Target, retinol dehydrogenase 8: MIGPVESQSVAAMKGLFDTNFFGLVRLVREIFPDMKRRRRGHIVVMSSVLGLQGLIFNDIYSASKFAVEGFCESLALQALKFGVNISLIEPGPVVTEFERKLYEEAASMDLSAVDQETLDIFQGFYMAYSKDVFMVLGQSPDEVAEHTAKVIMVEKPPFRYQTNSLYTPMTTLKHADPTGNLPLNAFHQMVFQHDRLFKASLSLLKMLQWRKRRDVSYNKSP

Starting binder: MSEEELGDKIADIYLEDSPEDAKLNPELEEEIREASRKFFKEVKEVFEELDESDDDDDPEVLREAYIRIANLFFIWFVELTAKLQRNR

Structure prediction before any mutation:
Amino acid sequence: MIGPVESQSVAAMKGLFDTNFFGLVRLVREIFPDMKRRRRGHIVVMSSVLGLQGLIFNDIYSASKFAVEGFCESLALQALKFGVNISLIEPGPVVTEFERKLYEEAASMDLSAVDQETLDIFQGFYMAYSKDVFMVLGQSPDEVAEHTAKVIMVEKPPFRYQTNSLYTPMTTLKHADPTGNLPLNAFHQMVFQHDRLFKASLSLLKMLQWRKRRDVSYNKSP
Amino acid sequence: MSEEELGDKIADIYLEDSPEDAKLNPELEEEIREASRKFFKEVKEVFEELDESDDDDDPEVLREAYIRIANLFFIWFVELTAKLQRNR
Repeated sequence: MIGPVESQSVAAMKGLFDTNFFGLVRLVREIFPDMKRRRRGHIVVMSSVLGLQGLIFNDIYSASKFAVEGFCESLALQALKFGVNISLIEPGPVVTEFERKLYEEAASMDLSAVDQETLDIFQGFYMAYSKDVFMVLGQSPDEVAEHTAKVIMVEKPPFRYQTNSLYTPMTTLKHADPTGNLPLNAFHQMVFQHDRLFKASLSLLKMLQWRKRRDVSYNKSP
Repeated sequence: MSEEELGDKIADIYLEDSPEDAKLNPELEEEIREASRKFFKEVKEVFEELDESDDDDDPEVLREAYIRIANLFFIWFVELTAKLQRNR
């Protein structure tokens, strides 16, 4: 679920929460009492870096992942008493069929309630460059699965595991500034004040990726 | 083009879009230029490490390098944002 909040129904928002948050809660209610009785278990939860830092036009999705983060933090305090581990897997963008469906849904979205300035930002900036972010900076589902498997298999699993180190400075900044102003202003300025610089940097990374892939493929033979 | 020349060019772009009172502060402008030159020095180091690596054809090695450069850019941008905030 992406896009201007005024173009999305509360019914759809409740559906997202039911899947992303209450689905987890229902499962935990079923399995956690037995894990406590056995004094062993490992609950591995798919979250997101957007459960730690909101992103423009991801308001409801991020809210649902923040709820997952809060629930798991609270539960983990109790779980440790009983020898039960909880791990949050926090990927960034993942290149999936869901990405394609998100763009299809956004393209057919009723935007009649949205002012022109917001439309320009959503369509001209967000939709225009989000595919490039996924293609340049995203991970495959297989990569995320490999990282998740490592967390499942280790003897002393971490509470948080970010599968993509690209997002580590972002989430570190969020925790380091108790006012919240610096991450808010940095992202605001990147989107609105310095959008030319952001676009240029993304284009450069695309060119560097494409050129290095080509050079490796054609220049491996001496 | 040297990393100093690239640093000055990216600083020019940043300053062009910055608030006017920031453009009139020579000390702040020099801090921005120094941080921008440092950014490109660090980017150059990433490329040097990649060129010296026998593993530079591994997709994972290439992806790690691009992640490092993107992280350097983010840190540079946040540092500049913080400098502007303190001077307002």

The site was a largely helical, hydrophobic surface. The binder's third helix ran across target residues including Leu166, Pro169, Met170 and Leu182, while its first helix met Gln193, His194, Arg196 and Leu197. Below, residues numbered up to 88 are the binder's, and higher numbers are the target's. All structures and effects on binding were computed, not measured.

The first trial put isoleucine in place of Tyr66 and glutamine in place of Asn71, and predicted affinity rose. Ile66 kept the tyrosine's contact with Gln209 and added Leu205, a natural partner for an aliphatic side chain. Gln71, one methylene longer than asparagine, preserved the hydrogen bond to the Ser165 backbone and the packing against Leu166 and Pro169. Ile75 also came to rest on Pro169. This became the working design.

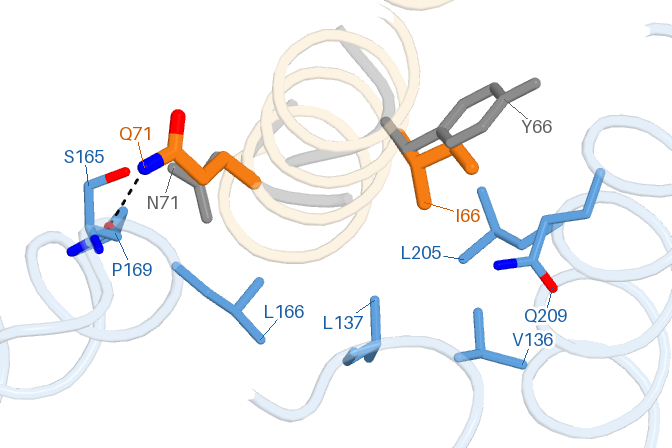
Positions 66 and 71 near Ser165, Leu166, Pro169, Leu205 and Gln209, with the old side chains gray, the new Ile66 and Gln71 orange and the target's residues blue. Dashes in these pictures mark polar contacts in a single prediction; the discussion ignores those that don't recur across predictions.

With valine in place of Ile10, isoleucine in place of Leu15 and tyrosine in place of Asp57, predicted affinity was higher. The loop aspartate had made no lasting contact, whereas Tyr57 lay against Lys212 and Asp215, the likeliest source of the gain. Val10 only grazed Leu197, position 15 stayed off the target, and Pro19 picked up Gln193. All three swaps were kept.

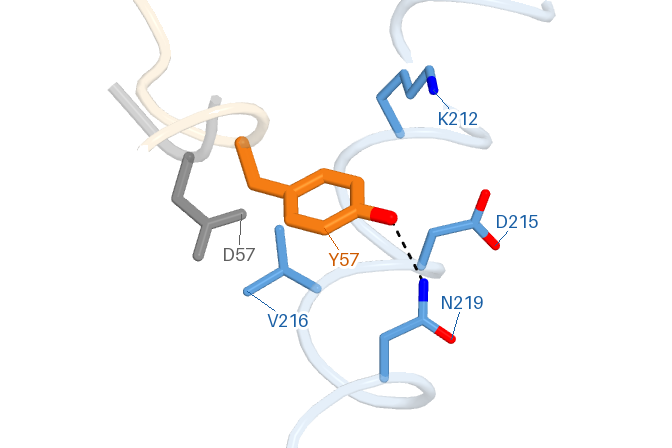
Tyrosine in place of Asp57, with Lys212 and Asp215.

Trial 3 put isoleucine in place of Glu16 and arginine in place of Ile75. Predicted affinity fell sharply, and the variant could not be placed on the target with confidence. Isoleucine could not replace the glutamate's salt bridge to Arg196, and arginine brought a charge to a nonpolar contact with Pro169. Either might have been responsible, and both were dropped.

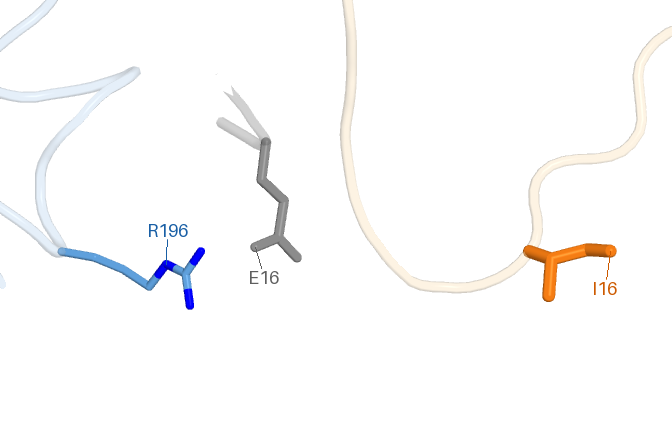
Isoleucine in place of Glu16 near Arg196, with the variant laid onto the earlier design's pose.

Next came tryptophan in place of both Asp17 and Leu62, with phenylalanine in place of Ala70. Predicted affinity was much lower. Trp17 lay on Arg196 and Leu197 but gave up the aspartate's salt bridge to Arg196 and backbone hydrogen bond to Gln193; the Glu16 salt bridge went too. Trp62 merely kept the Lys212 contact. Phe70 pressed against Leu137, Leu166, Phe198 and Leu205, where alanine had made only glancing contacts, so crowding may have compounded the polar losses. None was retained.

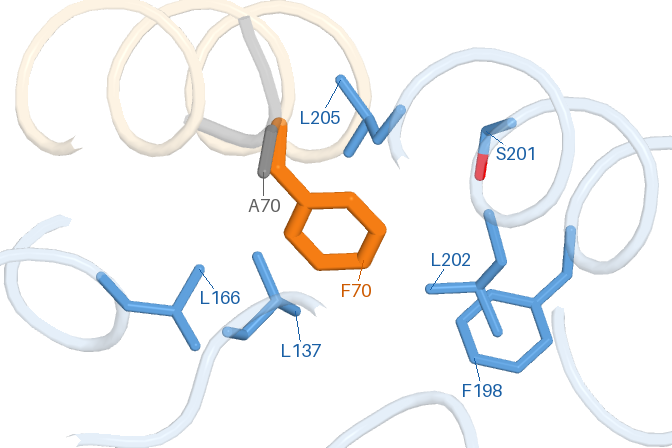
Phenylalanine in place of Ala70, among Leu137, Leu166, Phe198 and Leu205.

Asparagine in place of Tyr57, together with tyrosine in place of Phe74, raised predicted affinity. The contacts did not show why. Asn57 only brushed Lys212 and Val216, and Tyr74, with its added hydroxyl, held Pro169 and Met170 but lost Phe187. Nearby, Phe73 gained Phe198 and Phe77 traded Ala186 for Leu197, hinting that the helix had settled differently. Both swaps joined the working design.

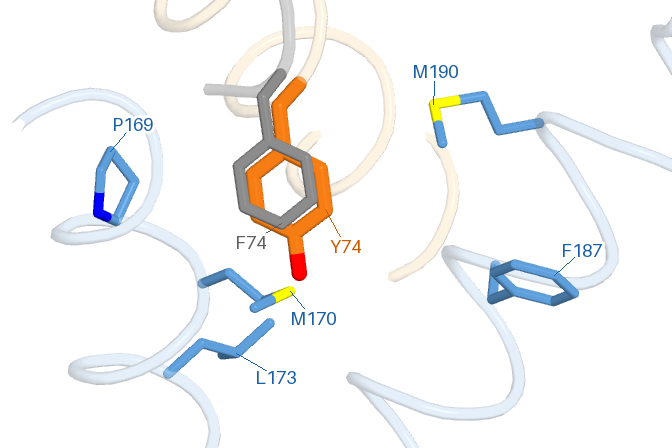
Tyrosine in place of Phe74, with Pro169, Met170 and Phe187.

Trial 6 introduced phenylalanine in place of Lys44, glutamine in place of Arg63 and valine in place of Phe73. Predicted affinity rose. Arg63 had bonded to the Gly138 backbone and paired with Glu143; the neutral Gln63 instead hydrogen-bonded to Lys212, whose charge would suit an amide better than another cation. Val73 kept Ser201 but shed Met190, Leu197 and Phe198, so that aromatic packing appeared dispensable. Position 44 had no steady contact either way. All three were carried forward.

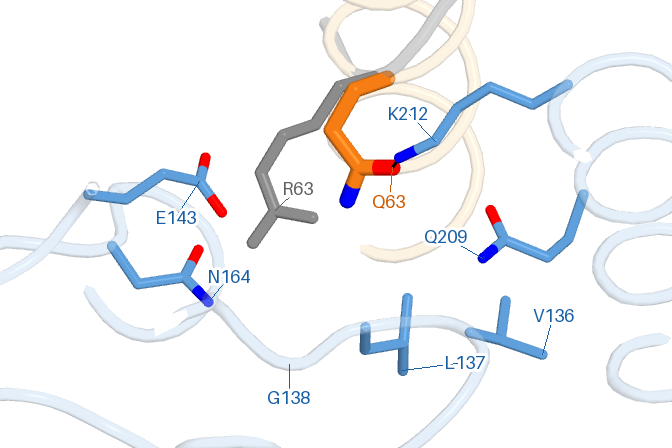
Glutamine in place of Arg63, with Gly138, Glu143 and Lys212.

With isoleucine in place of Phe47, tyrosine in place of Asn57 and glutamine in place of Arg88, predicted affinity was essentially unchanged. Position 47 lost Leu208, position 57 lost a hydrogen bond it had by then formed to Arg211, and position 88 remained clear of the target. Gln63 switched from Lys212 to the Val136 backbone, while Ile66 and Ile67 gained packing on Leu205 and Leu137, respectively. Gains and losses may have cancelled, and the working design stood.

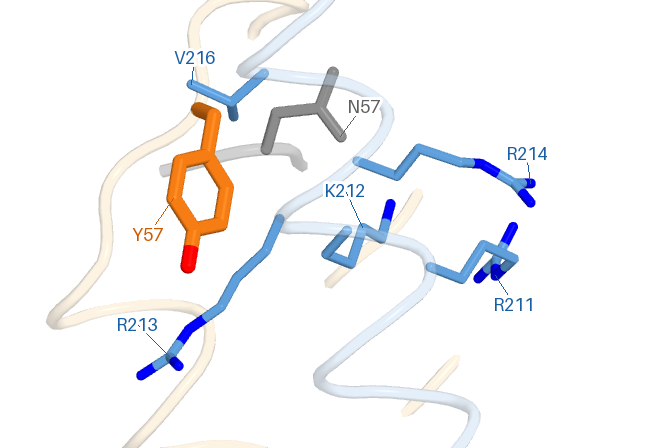
Tyrosine in place of Asn57, beside Arg211 and Arg213.

Trial 8 combined leucine in place of Ser18, glutamine in place of Asn57 and arginine in place of Ile66, and predicted affinity fell. Leu18 packed on His194, and Arg66 reached the Val136 backbone while keeping Leu208 and losing Gln209. However, the hydrogen bonds from position 57 to Arg211 and from Gln63 to Lys212 disappeared. A positive charge among leucines, close to basic target residues, was plausibly a poor fit. The swaps were discarded.

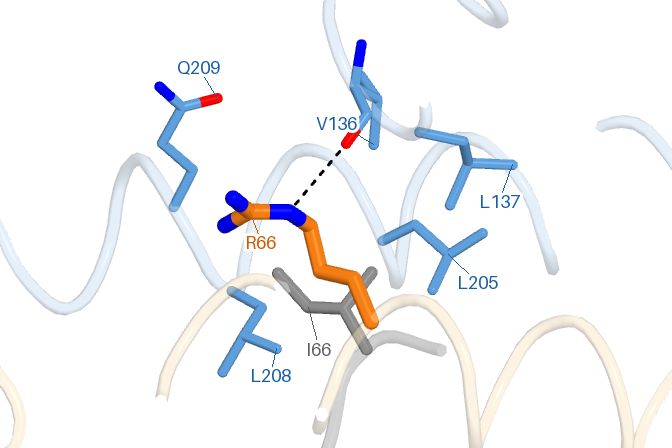
Arginine in place of Ile66, with Val136, Leu208 and Gln209.

Predicted affinity was then compared for isoleucine in place of Phe47, valine in place of Leu62 and leucine in place of Ile75, and it came out higher. Val62 still touched Arg211 and Lys212, Leu75 still touched Pro169, and Ile47 gave up Leu208. The gains lay elsewhere: Leu50 packed on Arg211, Asp51 formed a salt bridge with it, and Asn57 paired backbone to backbone with Arg213. Smaller side chains at 47 and 62 may have let this basic stretch approach more closely. This became the working design.

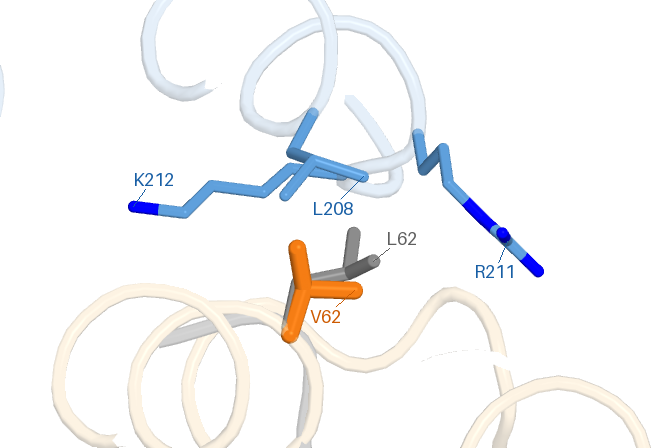
Valine in place of Leu62, with Leu208, Arg211 and Lys212.

Proline in place of Asp56 and leucine in place of Ala82 left predicted affinity about level. Pro56 lost a marginal contact with Arg211, and Asn57 exchanged a hydrogen bond to Arg213 for one to the Arg211 backbone. Leu82 packed on Leu182 as alanine had, while Thr81 lost that contact, so the extra bulk seemed to add little. Neither swap was adopted.

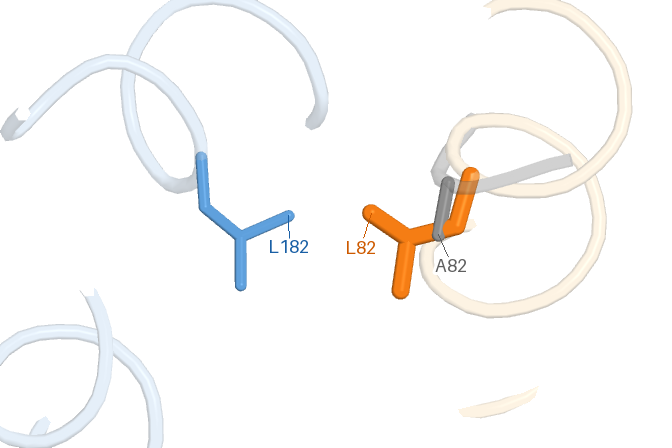
Leucine in place of Ala82, next to Leu182.

In trial 11, with threonine in place of Tyr14 and alanine in place of Asn57, predicted affinity fell steeply. The short threonine reached His194 but not Leu197, and Asp17 and Pro19 both let go of Gln193. Ala57, lacking an amide side chain, lost the hydrogen bonds and packing with Arg213. Two separate parts of the interface had loosened, which new packing by Phe77 and Leu80 apparently could not offset. Both swaps were dropped.

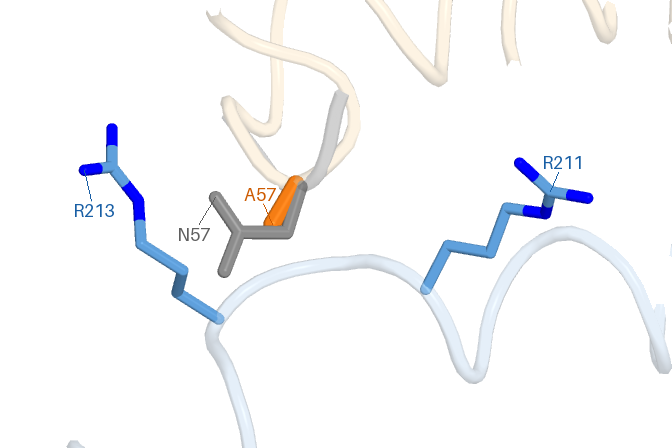
Alanine in place of Asn57, with Arg211 and Arg213.

Asparagine in place of Asp17, paired with phenylalanine in place of Tyr74, lowered predicted affinity. Asn17 kept the backbone hydrogen bond to Gln193 but had no charge to offer Arg196, and the Glu16 salt bridge also lapsed. Phe74 exchanged Met190 for Leu173 and Phe187, while Asn57 lost its hydrogen bonds to Arg213. The working design was unchanged.

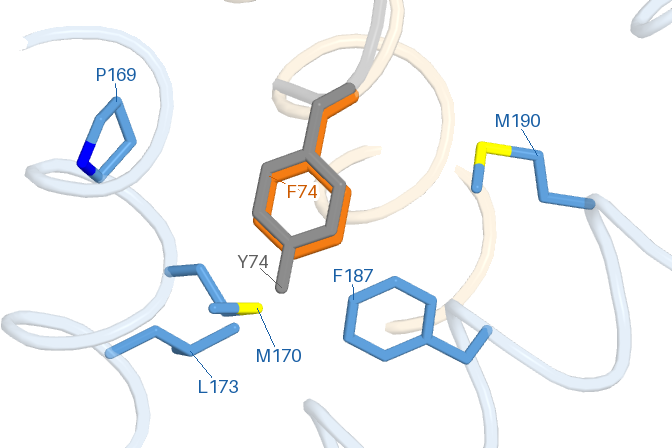
Phenylalanine in place of Tyr74, with Leu173, Phe187 and Met190.

Trial 13 put leucine in place of Ala70 and phenylalanine in place of Tyr74, and predicted affinity was far lower. Leu70 packed against Leu137, Leu166 and Leu205, and Phe74 shifted partners as before. Asn57 again lost its bonds to Arg213, and Val62 lost Arg211. Both larger residues tried at 70 had now accompanied steep falls, suggesting too little room there. Neither swap was kept.

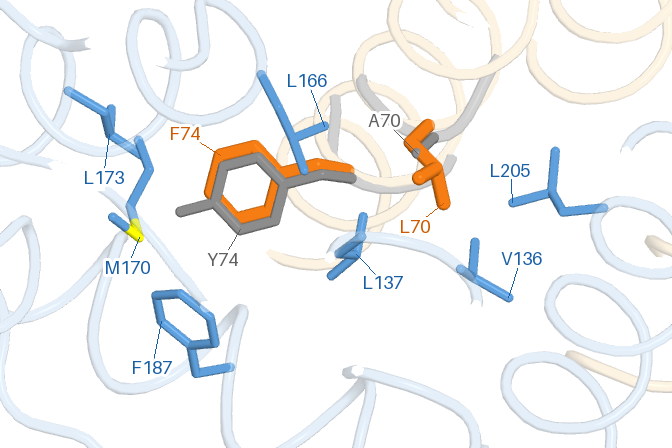
Leucine in place of Ala70 and phenylalanine in place of Tyr74, with Leu137, Leu166, Leu173, Phe187 and Leu205.

With arginine in place of Gln63 and phenylalanine in place of Tyr74, predicted affinity fell. Arg63 recovered Gly138 and Glu143 at the expense of hydrogen bonds to Val136 and Lys212. Leu50 and Asp51 turned toward Lys212, and the Asn57 backbone pairing broke. Phe74 again favored Leu173 and Phe187 over Met190. Its recurring association with lower predicted affinity argued for tyrosine, although this swap was never tested alone. The variant was set aside.

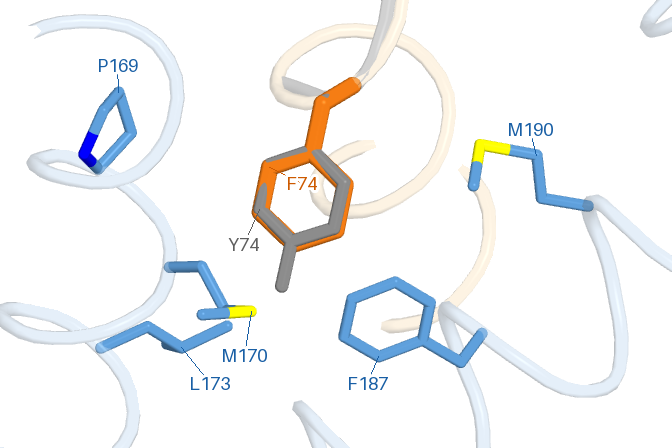
Phenylalanine in place of Tyr74, with Pro169, Met170, Leu173, Phe187 and Met190.

Tyrosine in place of Ile69 and glutamate in place of Gln85 gave lower predicted affinity. Tyr69 extended beyond Leu205 to Leu204 and Leu208 and hydrogen-bonded to the Ser201 backbone. Glu85 kept its bond to Asn185 but left Leu182, an unsuitable neighbor for a charge. The Asn57 backbone pairing was lost, as were the contacts of Pro59 with Lys212 and Tyr74 with Met190, perhaps because the larger ring disturbed the fit. Both swaps were discarded.

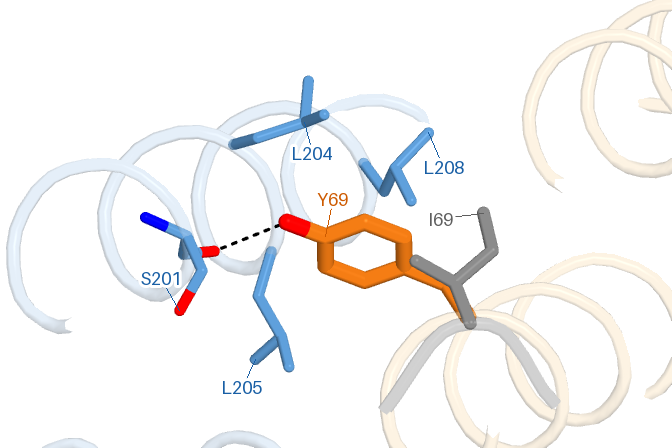
Tyrosine in place of Ile69, with Ser201, Leu204, Leu205 and Leu208.

Trial 16 put tyrosine in place of Asn57, aspartate in place of Leu84 and glutamate in place of Gln85. Predicted affinity was lower. Asp84 gained a hydrogen bond to Gln189, but Glu85 and Ala82 both lost Leu182, and Tyr57 surrendered the Arg213 contacts. Tyrosine had earlier been tolerated there, so any cost probably depended on asparagine having since engaged Arg213. These swaps were not kept.

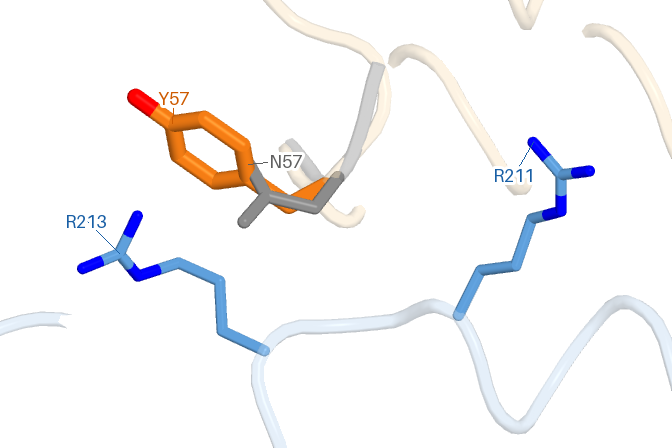
Tyrosine in place of Asn57, with Arg211 and Arg213.

The best design overall came from trial 9, with a confidently modelled interface and much higher predicted affinity than the starting binder.

Final binder: MSEEELGDKVADIYIEDSPEDAKLNPELEEEIREASRKFFKEVFEVIEELDESDDDNDPEVVQEAIIRIAQLVYLWFVELTAKLQRNR

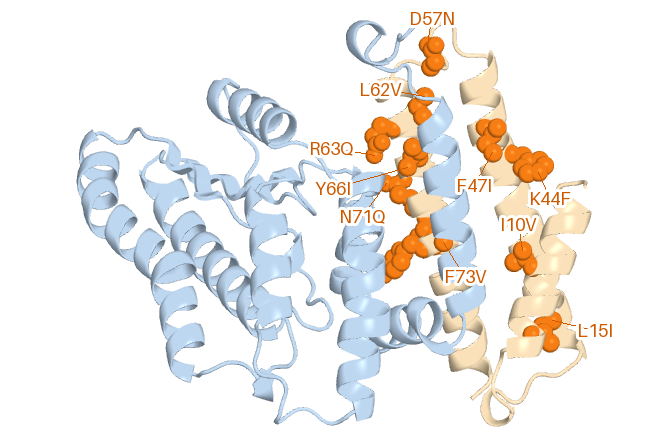
The whole final complex, with the target pale blue, the binder pale orange and side chains that differ from the start as orange spheres.

Because swaps always came in groups, preferences at single positions remain inferences. Along the third helix, the predictions favored moderate aliphatic side chains at 62, 66, 69, 73 and 75, a small alanine at 70, and tyrosine at 74 against Pro169, Met170 and Met190. Phe77 and Val78 supplied further hydrophobic packing, while neutral glutamines at 63, 71 and 85 provided hydrogen bonds.

On one flank, the favored arrangement had Tyr14 covering His194 and Leu197, with acids at 16 and 17 facing Arg196. On the other, Asp51, Asn57 and Asp58 held the target's basic stretch from Arg211 to Arg213. The predictions argued against bulk at 70, arginine at 66 or 75, an acid beside Leu182, and extra packing gained at the expense of those flanking polar contacts.